# Mutating a minibinder against a helix-turn-helix protein

The target is a helix-turn-helix protein from Betaproteobacteria, or possibly one domain of it.

Target sequence: MKLTPYGLCVRKIRLELGLALKDMAASLSVSSAYLSSIELGEKALSYKIGDQALAFLAPKISVEQYDELQTALAQSMKAVPVSELQVDERNLVAAFARKMSDGKGVPEEVLKWLKSGEVDDSH

The binder is a helical miniprotein of 89 residues.

Starting design: SQEELKKELIAVLAKYDLTEDELAALLKFADFLQIIAMAVKTEEGRKEYVEKYKKFFLRKYPGLDQEKLKKVADELIEAFEKFMEREAQ

Co-folded model of the target and the binder:
């Protein structure tokens, strides 16, 4: 099994910081096994877990490392062959942004797209 | 809430006629602000990290309209700071 771009990036960062997988998993309120499965591409990477990982690591890393991790997360959500279609969604957002620059508010389709990945409120 | 912050940041972007590349870049900036809202609890820490990221962001996209990127990023920061002030009250 091959590490996802996110998995490779985050494991390198944890090594550099001296952080254990279990400490990160605890901060994200998930099991170590579940987090490891996401890193290995065995379970889907959600926007919620991605945002939590970024928030946990952001104060501990440089802005360059943050950007690398953000990019790796985006790539990992698109690593599945079907998810490559989501690169085209950025072009769709660009088209709707052009409409928004003429308009007064954000169109509903753009808001729906920006919520894609069904961010789950885990409370 | 993060959803409210996201809507306010998108409203800033909607004011501008952005190219596809400009929107993609600025959406990453907006995502960064949302993460900092979650990650950094002090106002001083947030301002310090945001300024470092803005400098990095502008250097990352040298082929894009730097004046427009800076202007929009500054407006995103302003909306972010106003949102954080309201949340602190």
């Amino acid at each position: 099994m091959k590490l996802t771009p996110y998995g490779l990036c985050v494991r390198k960062i944890r090594l550099e910081l001296g952080l254990a997988l279990k400490d990160m998993a605890a901060s994200l309120s998930v099991s170590s096994a579940y987090l490891s499965s996401i890193e290995l591409g065995e379970k889907a990477l959600s926007y919620k877990i991605g945002d939590q990982a970024l928030a946990f690591l952001a104060p501990k890393i440089s802005v360059e490392q943050y950007d690398e991790l953000q990019t790796a997360l985006a790539q990992s959500m698109k690593a599945v062959p079907v998810s490559e279609l989501q690169v085209d969604e950025r072009n769709l957002v660009a088209a709707f942004a052009r409409k928004m620059s003429d308009g007064k508010g954000v169109p509903e389709e753009v808001l729906k797209w920006l919520k894609s990945g069904e961010v789950d409120d885990s409370h | 809430s993060q959803e409210e912050l996201k809507k306010e940041l998108i409203a800033v972007l909607a004011k501008y006629d952005l190219t596809e590349d400009e929107l993609a870049a600025l959406l990453k900036f907006a995502d960064f602000l949302q993460i900092i809202a979650m990650a950094v609890k002090t106002e001083e820490g947030r301002k310090e990290y945001v300024e470092k990221y803005k400098k990095f962001f502008l250097r990352k996209y040298p082929g894009l309209d730097q004046e427009k990127l800076k202007k929009v990023a500054d407006e995103l920061i302003e909306a972010f700071e106003k949102f954080m002030e309201r949340e602190a009250q």

The starting site includes the target's nonpolar Leu54, Ala55, Val63 and Tyr66, its acidic Asp51 and Asp67, and a separate stretch around Ala97 and Leu114. All structures and outcomes here are computed rather than measured, with a model's score for the interface standing in for binding. Each candidate is made from, and compared with, the best design so far, called the template. Mutations are always in the binder.

## Glu20Ser

Predicted affinity rises with Glu20Ser, which becomes the template. In the binder's second helix, glutamate only grazes target Arg98. Serine lies against target Lys104 and hydrogen-bonds through its backbone to Asp102. The pose shifts, and binder Lys6 gains bonds to the backbone of target Trp113 and Ser116. A small, neutral residue probably lets the binder settle beside the loop carrying Asp102.

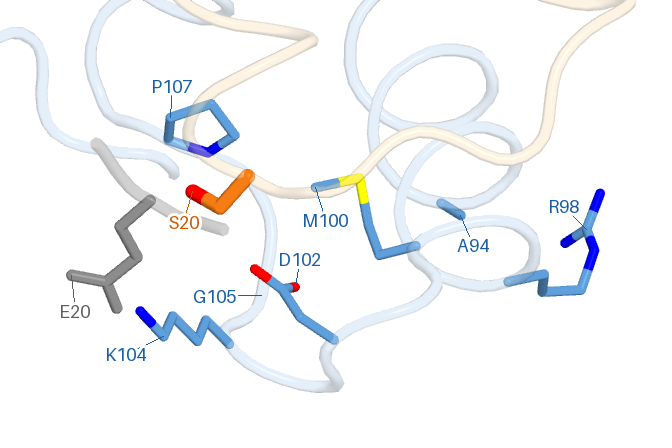
Glu20Ser near target Arg98, Asp102 and Lys104, with the old side chain gray, the new one orange and target residues blue. Throughout, dashed lines are the polar contacts of just the one model drawn; the text follows the consensus of the predictions, so the two can differ.

## Lys60Glu

Lys60Glu is far inferior by the score. Lysine, in the third helix, packs against target Asp67 and forms a salt bridge with it, whereas the mutant has no reliable pose. Reversing the charge likely turns attraction into repulsion.

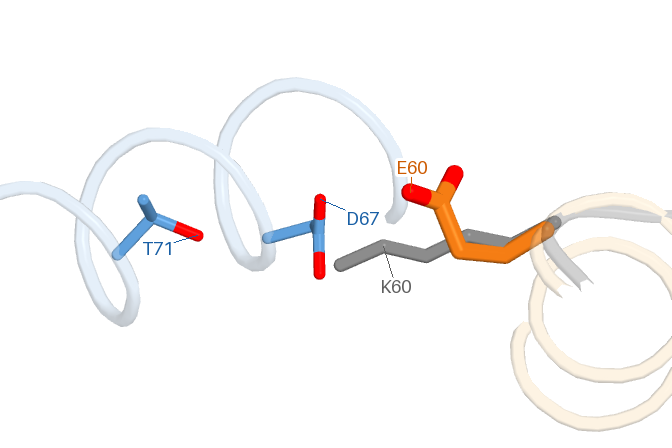
Lys60Glu overlaid on the template's pose, beside target Asp67 and Thr71.

## Tyr53Leu

With Tyr53Leu, predicted affinity falls sharply. The third-helix tyrosine rests on target Val63 and Tyr66, and the leucine variant cannot be placed with confidence. Leucine is hydrophobic too, so the reach or flat face of the ring may be what matters.

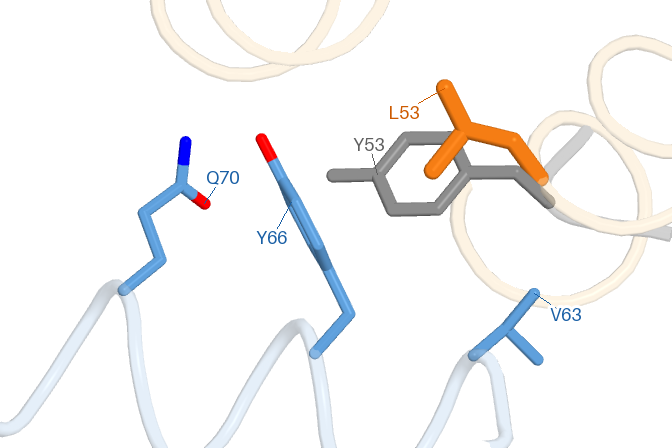
Tyr53Leu superimposed on the template's pose, with target Val63, Tyr66 and Gln70.

## Tyr53Glu

Tyr53Glu is also much inferior by the score. The ring's packing on target Val63 and Tyr66 again gives way to an uncertain pose. Besides lacking the ring, glutamate would bring a charge to a largely nonpolar patch.

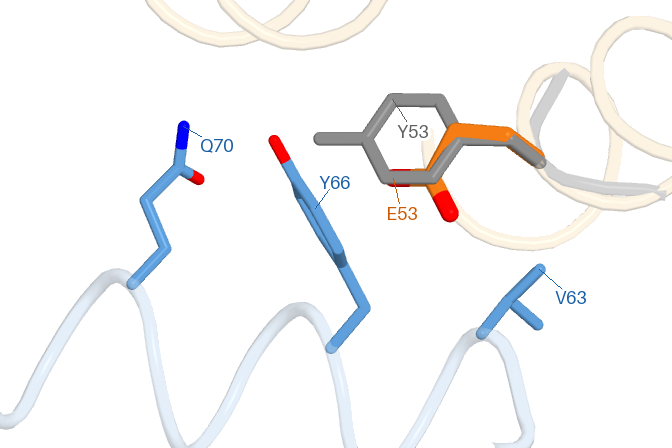
Tyr53Glu overlaid on the template's pose, near target Val63, Tyr66 and Gln70.

## Lys6Arg and Ile35Val

Together, Lys6Arg and Ile35Val make predicted affinity fall steeply. In the first helix, lysine packs on target Trp113 and bonds to the backbone of Trp113, Leu114 and Ser116, while arginine merely brushes Asp88. In the second, valine keeps isoleucine's contacts with target Leu54, Ala55 and Tyr66 but misses Asp51. The pose shifts, and binder Leu18 and Ser20 lose their bonds to target Ser101 and Asp102. Arginine's broader tip may fit poorly among the backbone carbonyls, though either mutation could be responsible.

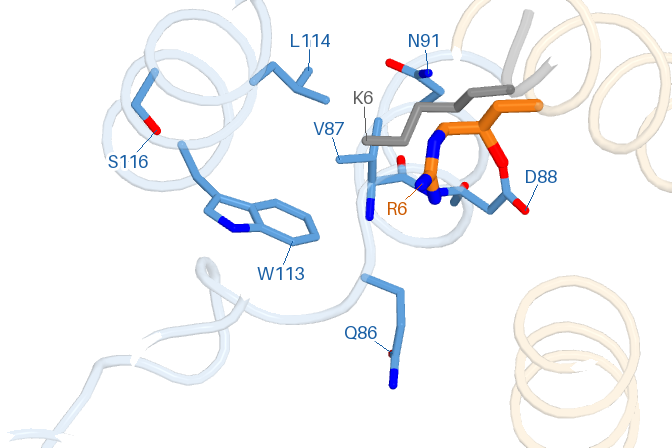
Lys6Arg with target Asp88, Trp113, Leu114 and Ser116.

## Ser20Asp

Ser20Asp is inferior by the score. Serine's contacts with target Asp102 and Lys104 vanish, and aspartate finds no lasting partner. The pose shifts and binder Lys6 loses its bonds to the target backbone. Both acids tried here trail serine, which suggests that negative charge is unwelcome near target Asp102.

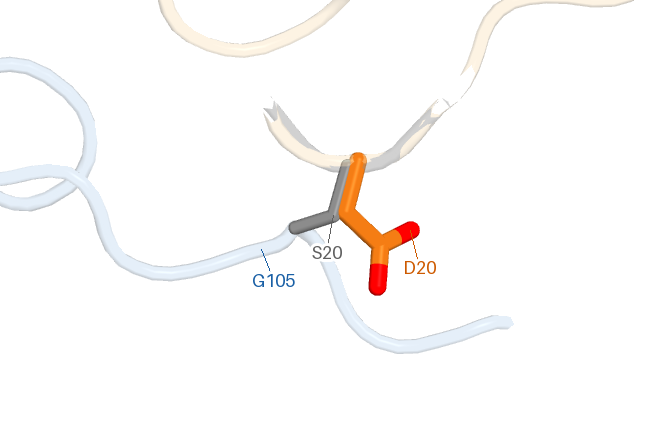
Ser20Asp near target Gly105, with the old binder laid onto the new pose.

## Ala14Glu, Leu18Ile and Ala30Glu

Predicted affinity falls for Ala14Glu, Leu18Ile and Ala30Glu combined, and the binder adopts a different pose. First-helix Ala14 lightly touches target Phe96 and Lys99, but its replacement sits near the like-charged Glu89. In the following loop, Leu18 shares a backbone hydrogen bond with target Ser101, and isoleucine makes no stable contact. Second-helix position 30 trades a faint touch on target Trp113 for packing on Pro107. Repulsion and the lost bond are both plausible costs.

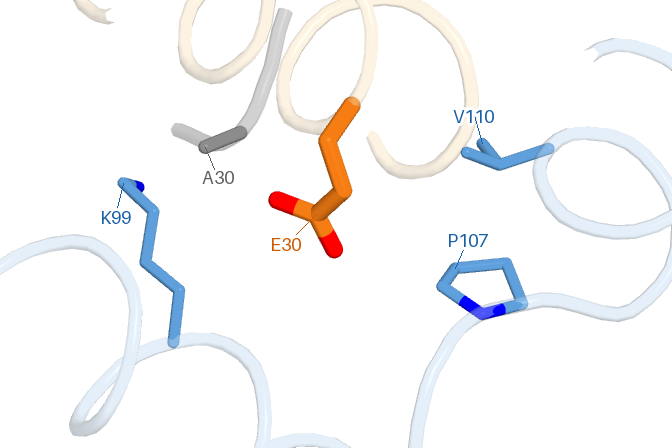
Ala30Glu near target Lys99, Pro107 and Val110, with the old binder laid onto the new pose.

## Lys28Trp

Lys28Trp brings a large fall in predicted affinity. The second-helix lysine forms a salt bridge with target Asp67 and leans on Gln70. With tryptophan, no dependable pose emerges. A bulky, neutral ring cannot supply the charge pair and may crowd this polar surface.

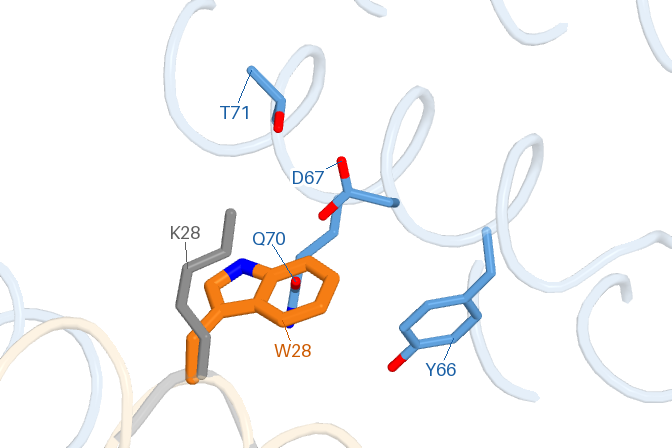
Lys28Trp overlaid on the template's pose, with target Tyr66, Asp67, Gln70 and Thr71.

## Ala14Asp, Phe32Tyr and Ile35Trp

The combination of Ala14Asp, Phe32Tyr and Ile35Trp is far inferior by the score. In the template, Ala14 skims target Phe96 and Lys99, second-helix Phe32 packs on Tyr66, and Ile35 fits against Asp51, Leu54, Ala55 and Tyr66. The variant's pose is too uncertain to interpret. Tryptophan may overfill isoleucine's space, but the added charge or hydroxyl could also contribute.

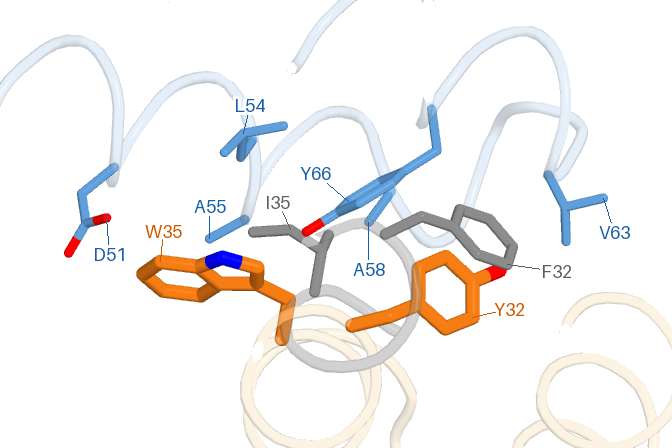
Ile35Trp and Phe32Tyr with target Asp51, Leu54, Ala55 and Tyr66.

## Asp31Lys

Asp31Lys is superior by the score and joins Glu20Ser in the template. The second-helix aspartate hydrogen-bonds to target Gln70 but lies close to the similarly charged Asp51. Lysine forms a salt bridge with Asp51, keeps the packing on target Trp113 and bonds to Ser116 instead of Gln70. Turning repulsion into attraction is the likely benefit.

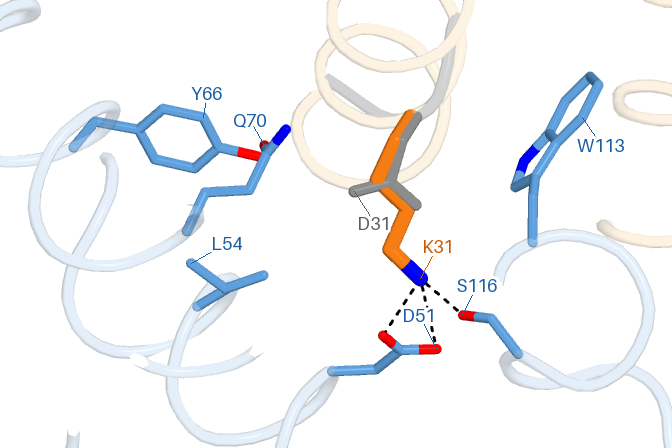
Asp31Lys among target Asp51, Gln70, Trp113 and Ser116.

## Leu9Glu and Ile35Phe

Pairing Leu9Glu with Ile35Phe makes predicted affinity fall a long way. First-helix Leu9 packs on target Trp113, which glutamate scarcely reaches. Phenylalanine retains target Leu54, Ala55 and Tyr66 but loses Asp51. Binder Lys28 gains contacts with target Gln70 and Thr71, while binder Ala24, Val-sized or larger neighbors aside, loses Pro107, and binder Leu27 and Gln34 lose their packing on Glu109 and bond to Trp113, respectively. A charge beside the indole or extra bulk at 35 could each disturb the fit.

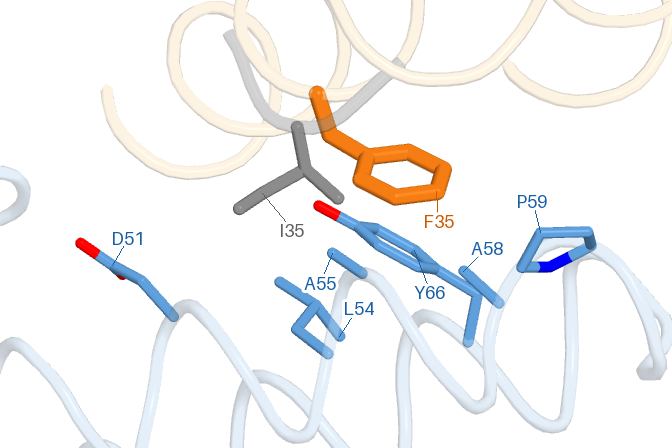
Ile35Phe with target Asp51, Leu54, Ala55 and Tyr66.

## Glu3Asn, Leu18Glu and Lys60Asn

By the score, Glu3Asn with Leu18Glu and Lys60Asn is greatly inferior, and it yields no trustworthy pose. First-helix Glu3 hardly meets target Glu118 in the template, whereas Leu18 bonds to the Ser101 backbone and Lys60 pairs with Asp67. Losing that salt bridge would fit the Lys60Glu result, although its share here is unknown.

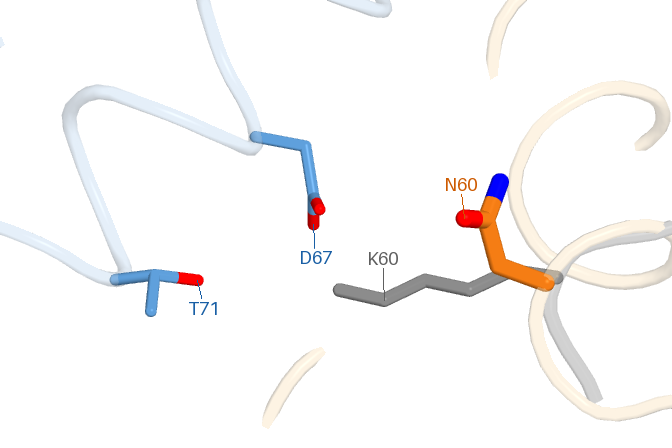
Lys60Asn overlaid on the template's pose, beside target Asp67 and Thr71.

## Ala14Leu and Leu27Val

Predicted affinity rises with Ala14Leu and Leu27Val, and both enter the template. Where alanine only grazes the target, leucine packs on its Ala95 and Phe96. In the second helix, valine keeps contact with target Glu109 and Trp113 but gives up Val110. Binder Ala24 gains packing on target Glu109, and binder Gln34 stops packing on Trp113. Better hydrophobic filling at 14 is a reasonable explanation, but neither mutation is tested alone.

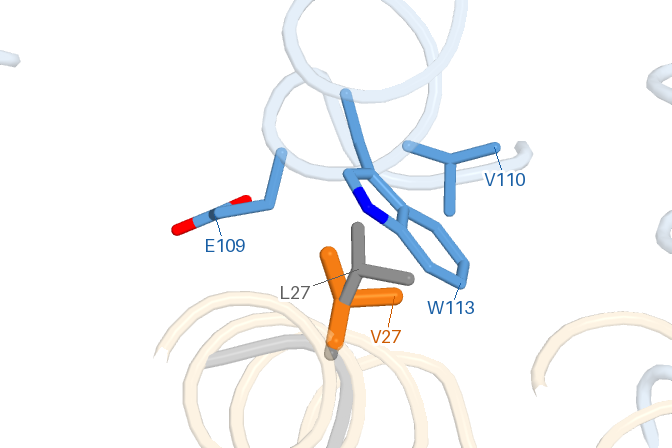
Leu27Val beside target Glu109, Val110 and Trp113.

## Lys28Arg, Tyr49His and Pro62Ser

The set Lys28Arg, Tyr49His and Pro62Ser is superior by the score and is carried forward. Arginine preserves lysine's salt bridge to target Asp67 and hydrogen bond to Thr71, adding a bond to the Asp67 backbone and packing on Gln70. Third-helix Tyr49 bonds to the backbone of target Ala58 and Ile61 and packs on Ala58 and Val63. Histidine instead rests on target Pro59, as binder Ala39 now does. Loop position 62 makes no persistent contact either way. Arginine's extra hydrogen-bond donors may help, though the gain belongs to the set.

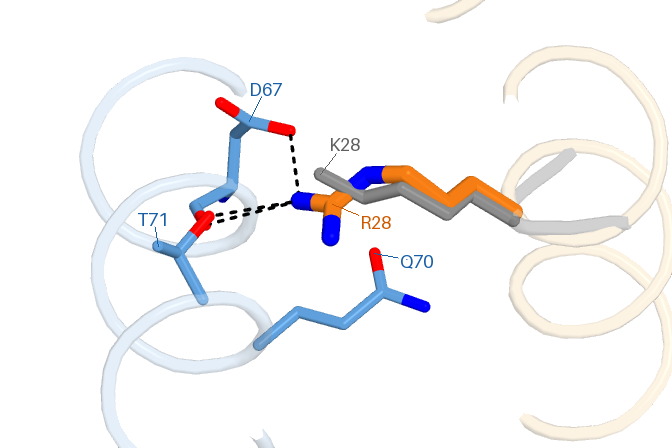
Lys28Arg with target Asp67, Gln70 and Thr71.

## Leu18Ala and Ala39Leu

With Leu18Ala and Ala39Leu, predicted affinity falls. Alanine keeps the backbone bonds from position 18 to target Lys99 and Ser101, and second-helix position 39 still touches Ala55 and Pro59. Binder Ser20 and Lys52 gain contacts with target Gly105 and Val63. However, binder Ile35 leaves target Asp51 and Leu54, and binder Met38 leaves Ala55. The larger residue at 39 may prop the helix away, or losing Leu18 may loosen the binder's own packing.

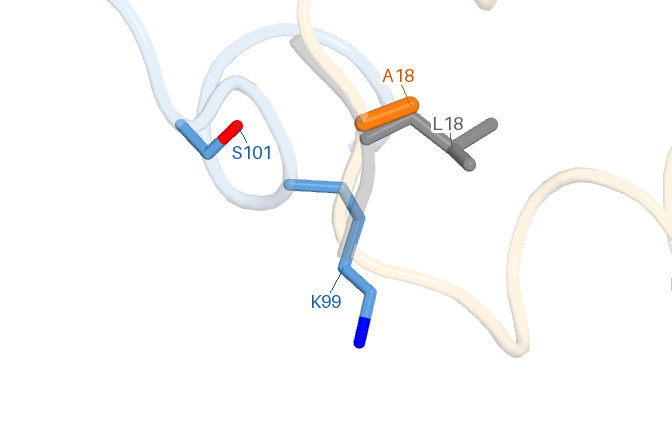
Leu18Ala beside target Lys99 and Ser101.

## Leu9Gln and Ala30Ser

Leu9Gln with Ala30Ser leaves predicted affinity about unchanged, so the template stands. Both positions pack on target Trp113 before and after, suggesting that neutral polar side chains are tolerated here.

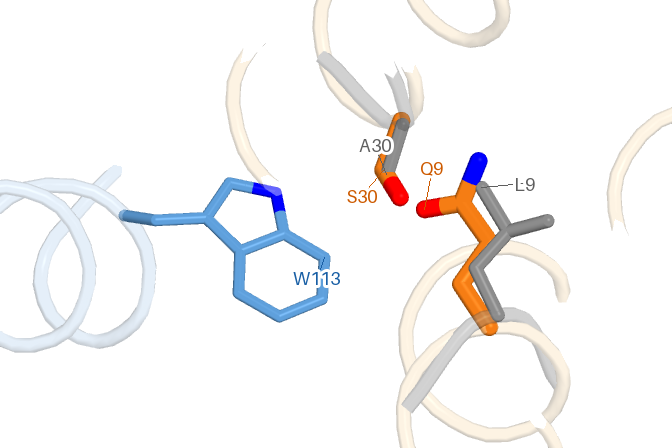
Leu9Gln and Ala30Ser beside target Trp113.

## The resulting design

The best design carries Ala14Leu, Glu20Ser, Leu27Val, Lys28Arg, Asp31Lys, Tyr49His and Pro62Ser. It is far superior to the start by the score, and its interface is predicted with confidence.

Final sequence: SQEELKKELIAVLLKYDLTSDELAALVRFAKFLQIIAMAVKTEEGRKEHVEKYKKFFLRKYSGLDQEKLKKVADELIEAFEKFMEREAQ

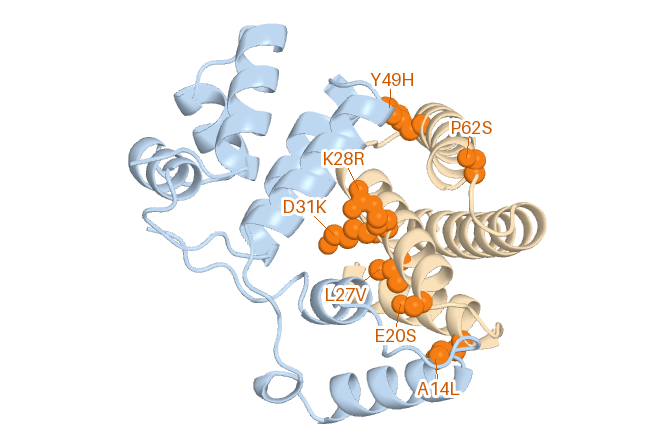
The whole final complex, with the target pale blue, the binder pale orange and the side chains that differ from the start as orange spheres.

## What this target wants

The predictions favor positive side chains facing the target's acids: lysine at binder position 31 for Asp51, and arginine or lysine at 28 and lysine at 60 for Asp67. They also favor tyrosine at 53 over target Val63 and Tyr66, and small, neutral serine at 20 beside Asp102. Single mutations support these preferences most directly.

Combined mutations and modelled contacts suggest keeping binder Lys6 against the target backbone near Trp113, Ile35 against Leu54 and Ala55, and Phe32 against Tyr66. Binder Ile10, Leu13, Leu14 and Leu23 provide hydrophobic cover for target Phe96, while the backbone of binder Leu18 bonds to Lys99 and Ser101.

The predictions argue against acids at binder positions 20, 31, 53 and 60, tryptophan at 28 and leucine at 53. Resizing Ile35, enlarging Ala39, replacing Leu18 or putting acids at 9, 14 or 30 also warrants caution, although each of those changes is tested only alongside others.